# Redesigning a nanobody against a HEAT repeat protein

The target is a HEAT repeat domain-containing protein from Nocardioides sp. KC13.

Target sequence: MIATATELLGLLADESPESVRRIRHDTAPAEVWLEVLQRAPEHADTVALNKALPLTVLRVLAKSEDSRVRFAVVQKKRLSSDLLTQLATDPDEGIRLAVAEHRNTAQSTLRTLATDSWDRVRDAAERRLEDKSGS

Starting nanobody, numbered sequentially along the chain: QVQLQESGGGLVQAGGSLRLSCVASGRSISDDLMVWFRQAPGKERKFVAAIFEGDITYAESVKGRFTISRDNAKNTVHLQMNSLKPEDTAVYYCHSWNISLNEQYWGKGTQVTVSS

In silico complex, binder last:
């Protein structure tokens, strides 16, 4: 567990294998993540790779200008359907594809993605709608 | 350009209450991550509370005593501080961060002093 923003900033600066492992896997309070993102926004892509990020932090990261950060967010298994609906209109087609493939994406969002400009997104959404309907 | 102005600080006895306000001008802060920080003399700024959309986060040291709220119609964020302790003595700063524009702004701060 990472307890303070100072501890997390120290791990981000150290880059040892142990520090990298802790950044990827440790839990921390939401305020620790938010403080570090405010103080050191250049680390947002590394922070986004953590496997235990609280949903409140994921919502902040989903608004990032950096598509790599948003892509890391859409890969999380525990995304809410509301956040997936937001990401379904992302300008990055790879992110929209990931939304179409995500297990938690709502059927209404999949129906929207079935009309996407990119055929890979449309095909993924159509396959998911067939699976969800249980024909 | 955003300008932030805090008010409501002052001197209060331990156990008392204060209500801080942060009024924003320049643009709407309804889409921003709004944060209260505090800085005691000789210490680093520390996170107190944040509000982003419907999500509220508190530092453990203030949980149950402080309440953050937002009034988007008045472009204002509040911090209600109850059960104040001498260790709450600090300059309290309002901070706005629009994540999608990557724009951050700080207020000038308001002093809170809690006497024992």
């Amino acid at each position: 567990m990472i307890a303070t923003a100072t501890e997390l900033l120290g791990l981000l600066a150290d880059e040892s294998p142990e520090s990298v492992r802790r950044i990827r896997h440790d839990t921390a309070p939401a305020e620790v993540w938010l403080e570090v993102l405010q103080r050191a926004p250049e680390h947002a892509d590394t922070v986004a790779l953590n496997k235990a990020l609280p949903l409140t932090v994921l919502r902040v990261l989903a608004k990032s200008e950096d598509s790599r950060v948003r892509f890391a967010v859409v890969q999380k298994k525990r995304l809410s359907s509301d956040l997936l609906t937001q990401l379904a209109t992302d300008p990055d087609e790879g992110i929209r594809l990931a939304v179409a493939e995500h297990r938690n994406t709502a059927q209404s969002t999949l129906r929207t993605l079935a009309t996407d400009s990119w055929d890979r997104v449309r095909d993924a959404a159509e396959r998911r709608l067939e699976d969800k309907s249980g024909s | 350009q955003v300008q932030l102005q805090e008010s409501g600080g002052g001197l209060v006895q331990a156990g008392g209450s204060l209500r801080l306000s942060c009024v924003a001008s320049g643009r709407s802060i309804s889409d921003d991550l709004m944060v209260w920080f505090r800085q005691a003399p000789g210490k680093e700024r520390k996170f107190v509370a944040a509000i982003f959309e419907g999500d509220i986060t508190y530092a453990e040291s203030v949980k149950g005593r402080f309440t953050i709220s937002r009034d988007n119609a008045k472009n204002t964020v509040h911090l209600q501080m109850n059960s104040l302790k001498p260790e709450d003595t600090a300059v309290y700063y309002c901070h706005s961060w629009n994540i999608s524009l990557n724009e951050q702004y700080w207020g000038k701060g308001t002093q809170v002093t809690v006497s024992s």

All structures and effects described here were computed, the effects from scores of the modelled interface; none was measured in an experiment.

## Round 1: Y58F and I99T

With Y58F and I99T together, the binder's affinity for the target was predicted to fall far below that of the incumbent, here the starting design. The incumbent therefore stood. In it, the binder's Tyr58, in CDR2, only grazed the target's Glu31, while its Ile99, in CDR3, lay against the target's Val60 and Lys63. With both substitutions in place, the model found no placement it could trust, so the new contacts cannot be read. Thr99 is smaller and more polar than Ile99, which may have weakened the packing, but this round could not separate the two changes.

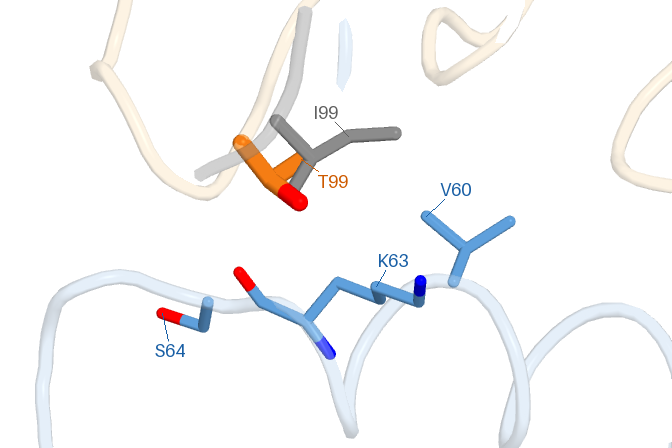
Close-up of I99T near the target's Val60, Lys63 and Ser64, with the old side chain in gray, the new one in orange and target residues in blue. In every panel, a dashed line is a polar contact in that particular model; the text follows the consensus of the predictions, so the two can differ.

## Round 2: W97L and I99H

W97L and I99H together were predicted to make the binder far less potent than the incumbent, which was kept. Both positions lie in CDR3. The binder's Trp97 had packed against the target's Leu37 and Gln38, and its Ile99 against Val60 and Lys63. Again no reliable pose emerged. The pair removed a large aromatic side chain and replaced a greasy one with a more polar ring; either loss might explain the result, and the round did not say which.

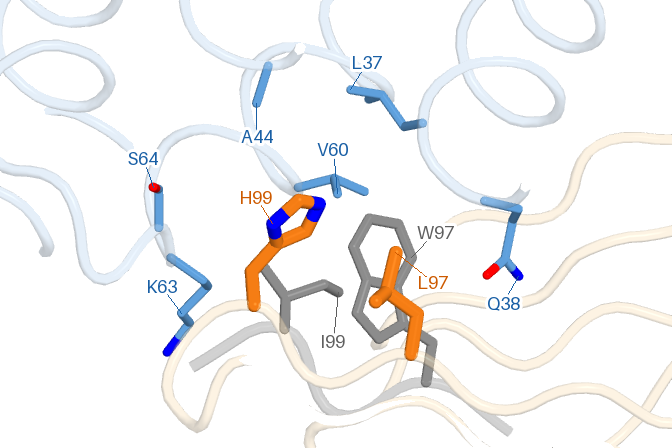
Close-up of W97L and I99H, with the target's Leu37, Gln38, Val60 and Lys63 among the residues drawn.

## Round 3: F52Y

Following F52Y, the target was predicted to be bound far worse than by the incumbent, so the substitution was dropped. The binder's Phe52, in CDR2, had rested on the target's Arg59, Val60 and Lys63, all on a helix. Tyrosine keeps the aromatic ring and adds only a hydroxyl group, yet the model lost its confidence in the pose. A likely reason is that this spot tolerates the added polar group poorly.

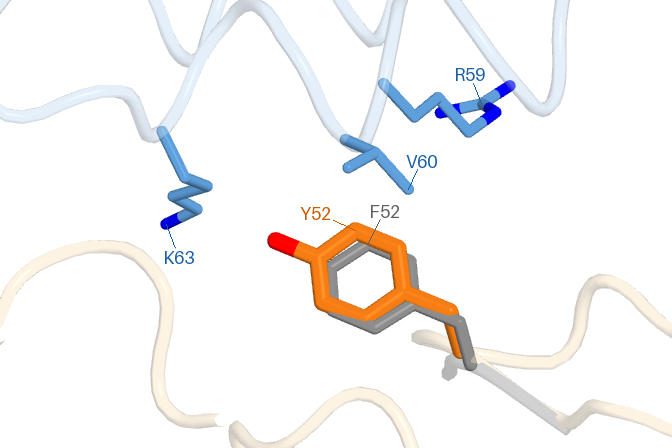
Close-up of F52Y beside the target's Arg59, Val60 and Lys63.

## Round 4: A59H

With A59H, the binder's affinity for the target was predicted to stay about where it was, and the incumbent was retained. Position 59, late in CDR2, made only slight contact with the target's Glu31, both as alanine and as histidine. Elsewhere, the binder's Phe37 now packed on the target's Glu35, and its His95 formed a hydrogen bond to Gln38. Those extra contacts brought no clear predicted benefit. The larger side chain probably found little to hold at this edge.

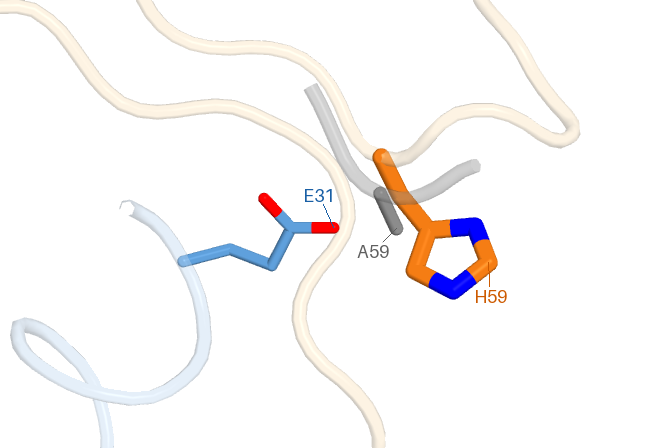
Close-up of A59H near the target's Glu31.

## Round 5: Y58F

Y58F alone was predicted to leave the binder about as potent as the incumbent, which stayed in place. The binder's residue 58 brushed the target's Glu31 before and after, so losing the tyrosine's hydroxyl group seemed to cost little. This also sheds light on Round 1: since Y58F was nearly neutral in the same starting design, I99T probably accounted for much of that fall, either alone or through its combination with Y58F.

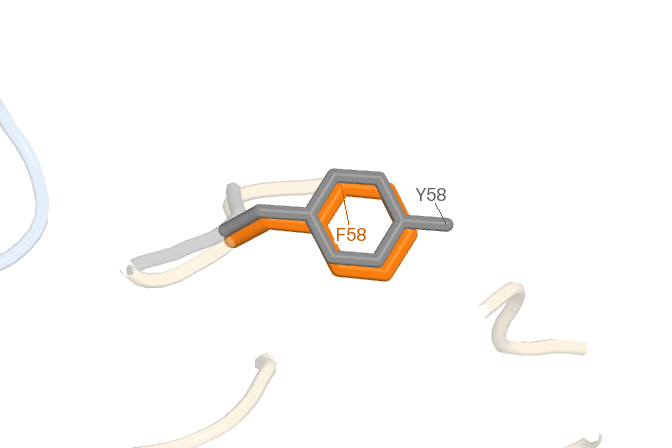
Close-up of Y58F, where no target residue is close enough to be drawn.

## Round 6: T57V

Following T57V, the target was predicted to be bound better than by the incumbent, and the substitution was carried forward. The binder's Thr57, in CDR2, had packed on the target's Ala30, Glu31 and Leu34. Val57 kept all three contacts and added Thr56. The binder's His95 also gained a hydrogen bond to the target's Gln38. Valine is similar in size to threonine but lacks its hydroxyl group, so it probably suits the nonpolar surface of Ala30 and Leu34 better.

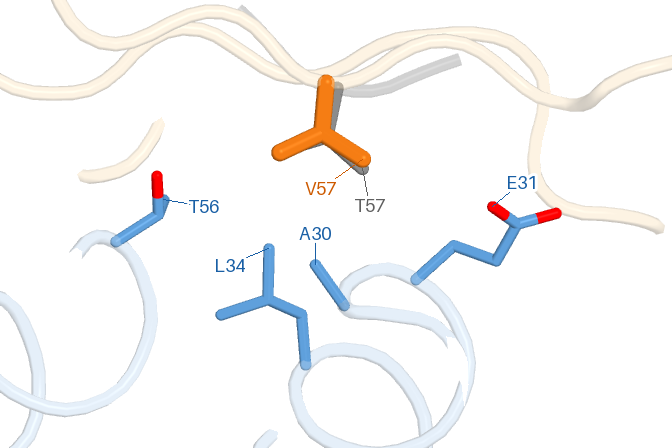
Close-up of T57V against the target's Ala30, Glu31, Leu34 and Thr56.

## Round 7: I56L

With I56L, the binder's affinity for the target was predicted to rise, and the new design, carrying both T57V and I56L, became the incumbent. Position 56 is in CDR2, next to the valine just introduced, but neither isoleucine nor leucine there held a steady contact with the target. The two side chains are equally greasy and differ only in shape. The listed contacts do not explain the gain.

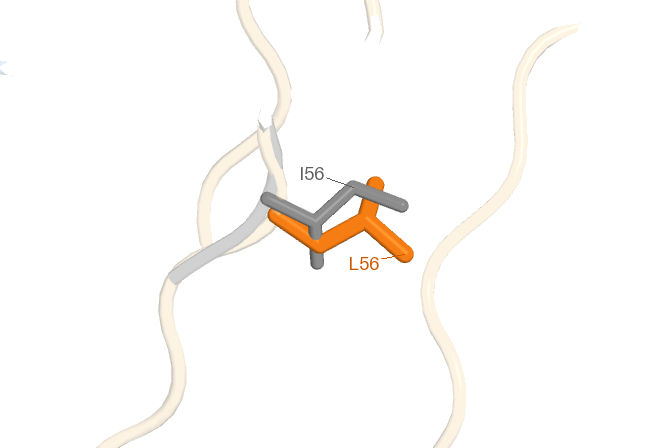
Close-up of I56L, where no target residue is close enough to be drawn.

## Round 8: F52Y and Y58M

F52Y and Y58M together were predicted to make the binder less potent than the incumbent, and neither was kept. The binder's Tyr52 still packed on the target's Arg59 and Val60, as Phe52 had, and Met58 grazed Glu31 much as Tyr58 had. The losses lay elsewhere: a salt bridge from the binder's Glu53 to the target's Lys63, and two contacts with the target's Gln38, a hydrogen bond from His95 and packing by Trp106. Given Round 3, the tyrosine at position 52 is a plausible culprit, though the contribution of Y58M was not isolated.

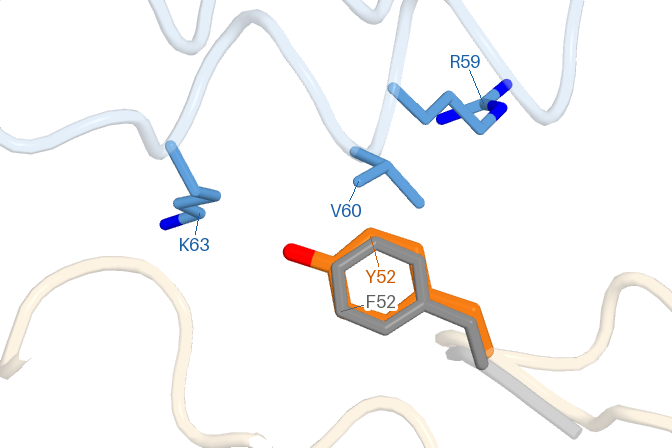
Close-up of F52Y beside the target's Arg59, Val60 and Lys63.

## Round 9: S100A

Following S100A, the target was predicted to be bound about as well as by the incumbent, which was left unchanged. The binder's residue 100, in CDR3, touched the target's Lys63 and Glu65 only lightly, whether serine or alanine. The binder's Trp106 stopped packing on the target's Gln38, without a clear predicted penalty. The serine's hydroxyl group therefore seemed to matter little here.

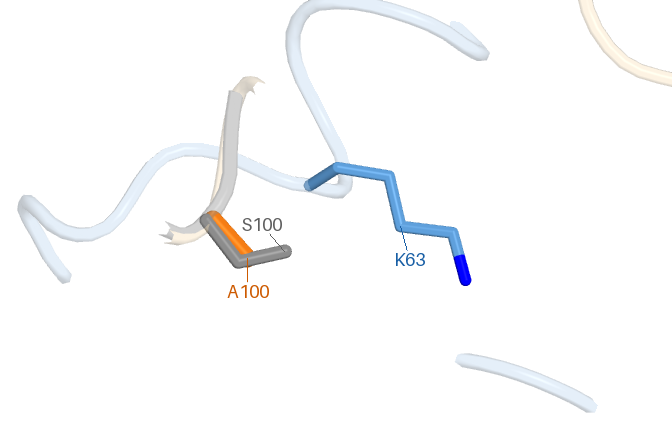
Close-up of S100A near the target's Lys63.

## Round 10: F52R and D55L

With F52R and D55L together, the binder's affinity for the target was predicted to fall far below the incumbent's, so both were discarded. In CDR2, the binder's Phe52 had packed on the target's Arg59 and Val60. Its Asp55 had packed on and hydrogen-bonded to Thr56, and formed a salt bridge with Arg59. No dependable pose remained. The pair put a positive charge near the target's Arg59 and Lys63 while removing a negative one, so charge repulsion is a reasonable suspect, but the two effects were entangled.

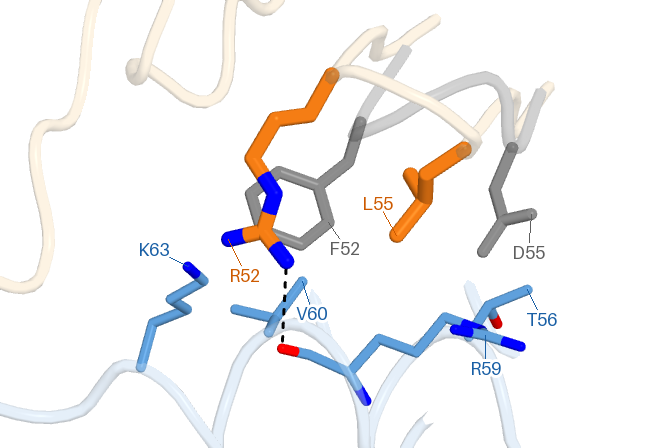
Close-up of F52R and D55L near the target's Thr56, Arg59, Val60 and Lys63.

## Round 11: L33V and I99Q

L33V and I99Q together were predicted to leave the binder about as potent as the incumbent, which was kept. The binder's Leu33, in CDR1, had lightly touched the target's Leu34; Val33 packed on Val60 instead. Gln99 still packed on the target's Val60 and Lys63, and its backbone gained a hydrogen bond with the backbone of Glu65. The binder's Trp97 also reached Val60, while Glu53 lost its salt bridge with Lys63. Glutamine is polar but long, which may be how it preserved the packing that Ile99 had provided.

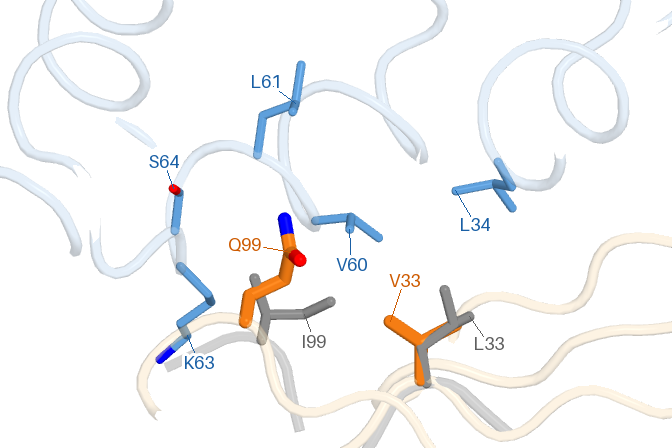
Close-up of L33V and I99Q, with the target's Leu34, Val60, Lys63 and Ser64 among the residues drawn.

## Round 12: W97F and S100A

Following W97F and S100A, the target was predicted to be bound better than by the incumbent, and both substitutions were carried forward. The binder's Phe97 packed on the target's Leu37 and Gln38, just as Trp97 had. Ala100 now made a backbone-to-backbone hydrogen bond with Lys63. Around the target's Gln38, the binder's Gln104 exchanged a hydrogen bond for packing, while His95 lost its hydrogen bond and Trp106 its packing. Because S100A alone had been nearly neutral in this same incumbent, W97F probably mattered, by itself or in combination; a smaller aromatic ring may fit this spot better.

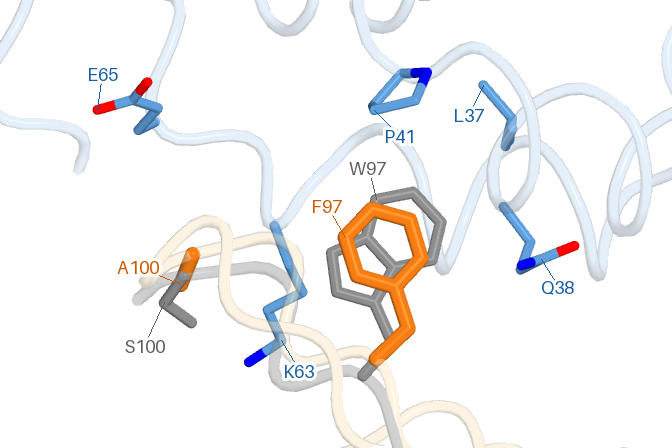
Close-up of W97F and S100A, with the target's Leu37, Gln38, Lys63 and Glu65 among the residues drawn.

## Round 13: F52R

With F52R, the binder's affinity for the target was predicted to fall far below the incumbent's, so Phe52 was retained. That phenylalanine had packed on the target's Arg59, Val60 and Lys63; with arginine, no trustworthy pose was found. Putting a positive charge beside two positively charged target residues probably disfavored binding. The result shows that F52R could be damaging without D55L, although the role of D55L in Round 10 remained unsettled.

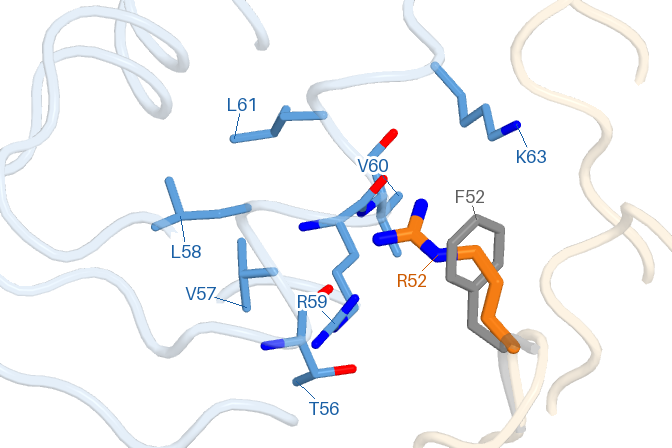
Close-up of F52R laid onto the earlier design's pose, with the target's Arg59, Val60 and Lys63 among the residues drawn.

## Round 14: F52Q

F52Q was predicted to make the binder less potent than the incumbent, and it was not adopted. The binder's Gln52 still packed on the target's Val60 and Lys63 but lost Arg59. Elsewhere, the binder's Gln104 gained a hydrogen bond to the target's Gln38, which did not make up the difference. Glutamine is uncharged, so repulsion is not the issue; the loss of a greasy aromatic ring is the likelier reason.

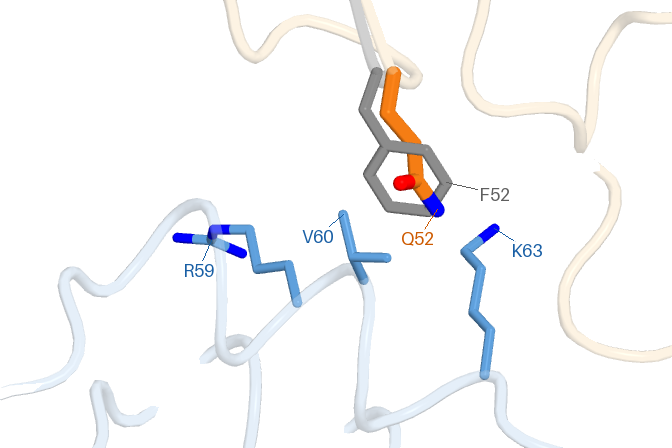
Close-up of F52Q beside the target's Arg59, Val60 and Lys63.

## Round 15: I99S

Following I99S, the target was predicted to be bound worse than by the incumbent, and Ile99 stayed. It had packed on the target's Val60, Lys63 and Ser64. Ser99 instead used its side chain to hydrogen-bond to the backbones of Val60 and Lys63, and its own backbone bonded to that of Glu65. The binder's Glu53 gained a salt bridge with the target's Arg59, but Phe97 lost its packing on Leu37, and Gln104 its packing on Gln38. Serine is probably too small to replace the packing of isoleucine, even with new hydrogen bonds.

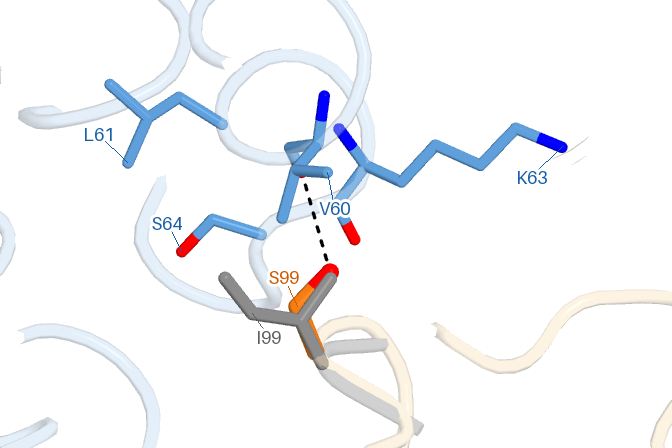
Close-up of I99S near the target's Val60, Leu61, Lys63 and Ser64.

## Round 16: L33F and E53D

With L33F and E53D together, the binder's affinity for the target was predicted to fall far below the incumbent's, and both were rejected. The binder's Leu33 had packed on the target's Leu34, and its Glu53, in CDR2, had lightly touched Lys63. No credible pose survived. Phe33 is bulkier and Asp53 shorter with the same charge; crowding at position 33 is possible, but the pair was never separated.

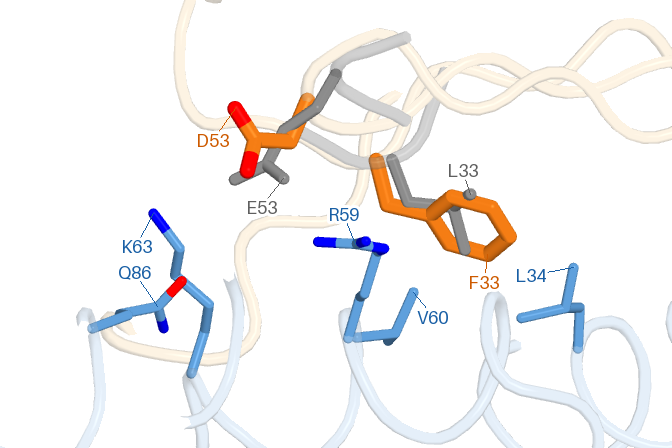
Close-up of L33F and E53D, with the target's Leu34, Arg59, Val60 and Lys63 among the residues drawn.

## Round 17: G54E

G54E was predicted to leave the binder about as potent as the incumbent, which was retained. Neither Gly54 nor Glu54, in CDR2, made a steady contact with the target. A negative charge might have been expected to help near the target's Arg59 and Lys63, but the model showed no lasting partner for it.

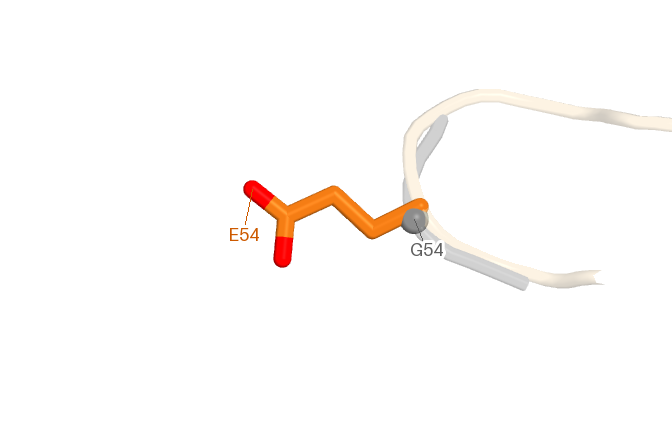
Close-up of G54E, where no target residue is close enough to be drawn.

## The final design

The overall best was the design from Round 12, carrying I56L, T57V, W97F and S100A. It was predicted to bind far better than the starting nanobody.

Final nanobody: QVQLQESGGGLVQAGGSLRLSCVASGRSISDDLMVWFRQAPGKERKFVAAIFEGDLVYAESVKGRFTISRDNAKNTVHLQMNSLKPEDTAVYYCHSFNIALNEQYWGKGTQVTVSS

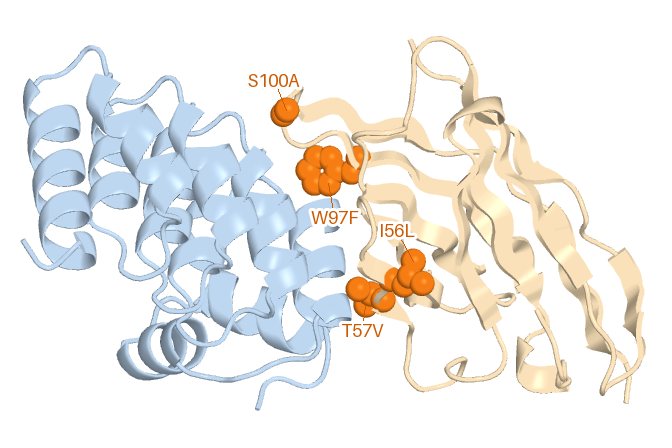
The whole final complex, with the target in pale blue, the binder in pale orange and the side chains that differ from the start shown as orange spheres.

## What this target wants from a binder

The predictions favor a greasy aromatic side chain at binder position 52, against the target's Arg59, Val60 and Lys63. Phenylalanine outperformed tyrosine, arginine and glutamine there, so added polarity or positive charge is best avoided. At position 57, small and nonpolar valine is favored over threonine beside the target's Ala30 and Leu34.

Position 99 appears to need enough length to pack on Val60 and Lys63. Isoleucine served well, and glutamine was tolerated alongside L33V. Serine was worse, and threonine probably was too; histidine was tried only with W97L, so its own effect is unknown. At position 97, phenylalanine is favored against Leu37 and Gln38, though it was tested only together with S100A.

Asp55 is worth keeping for its modelled salt bridge with the target's Arg59, although its replacement was never tested alone. Phe37, Phe47, His95 and Gln104 also contact the target in the final model, but none was varied. Positions 54, 58 and 59 offered little leverage in the substitutions tried alone. Leucine at position 56 is favored for reasons the contacts do not reveal, a reminder that a helpful residue need not touch the target.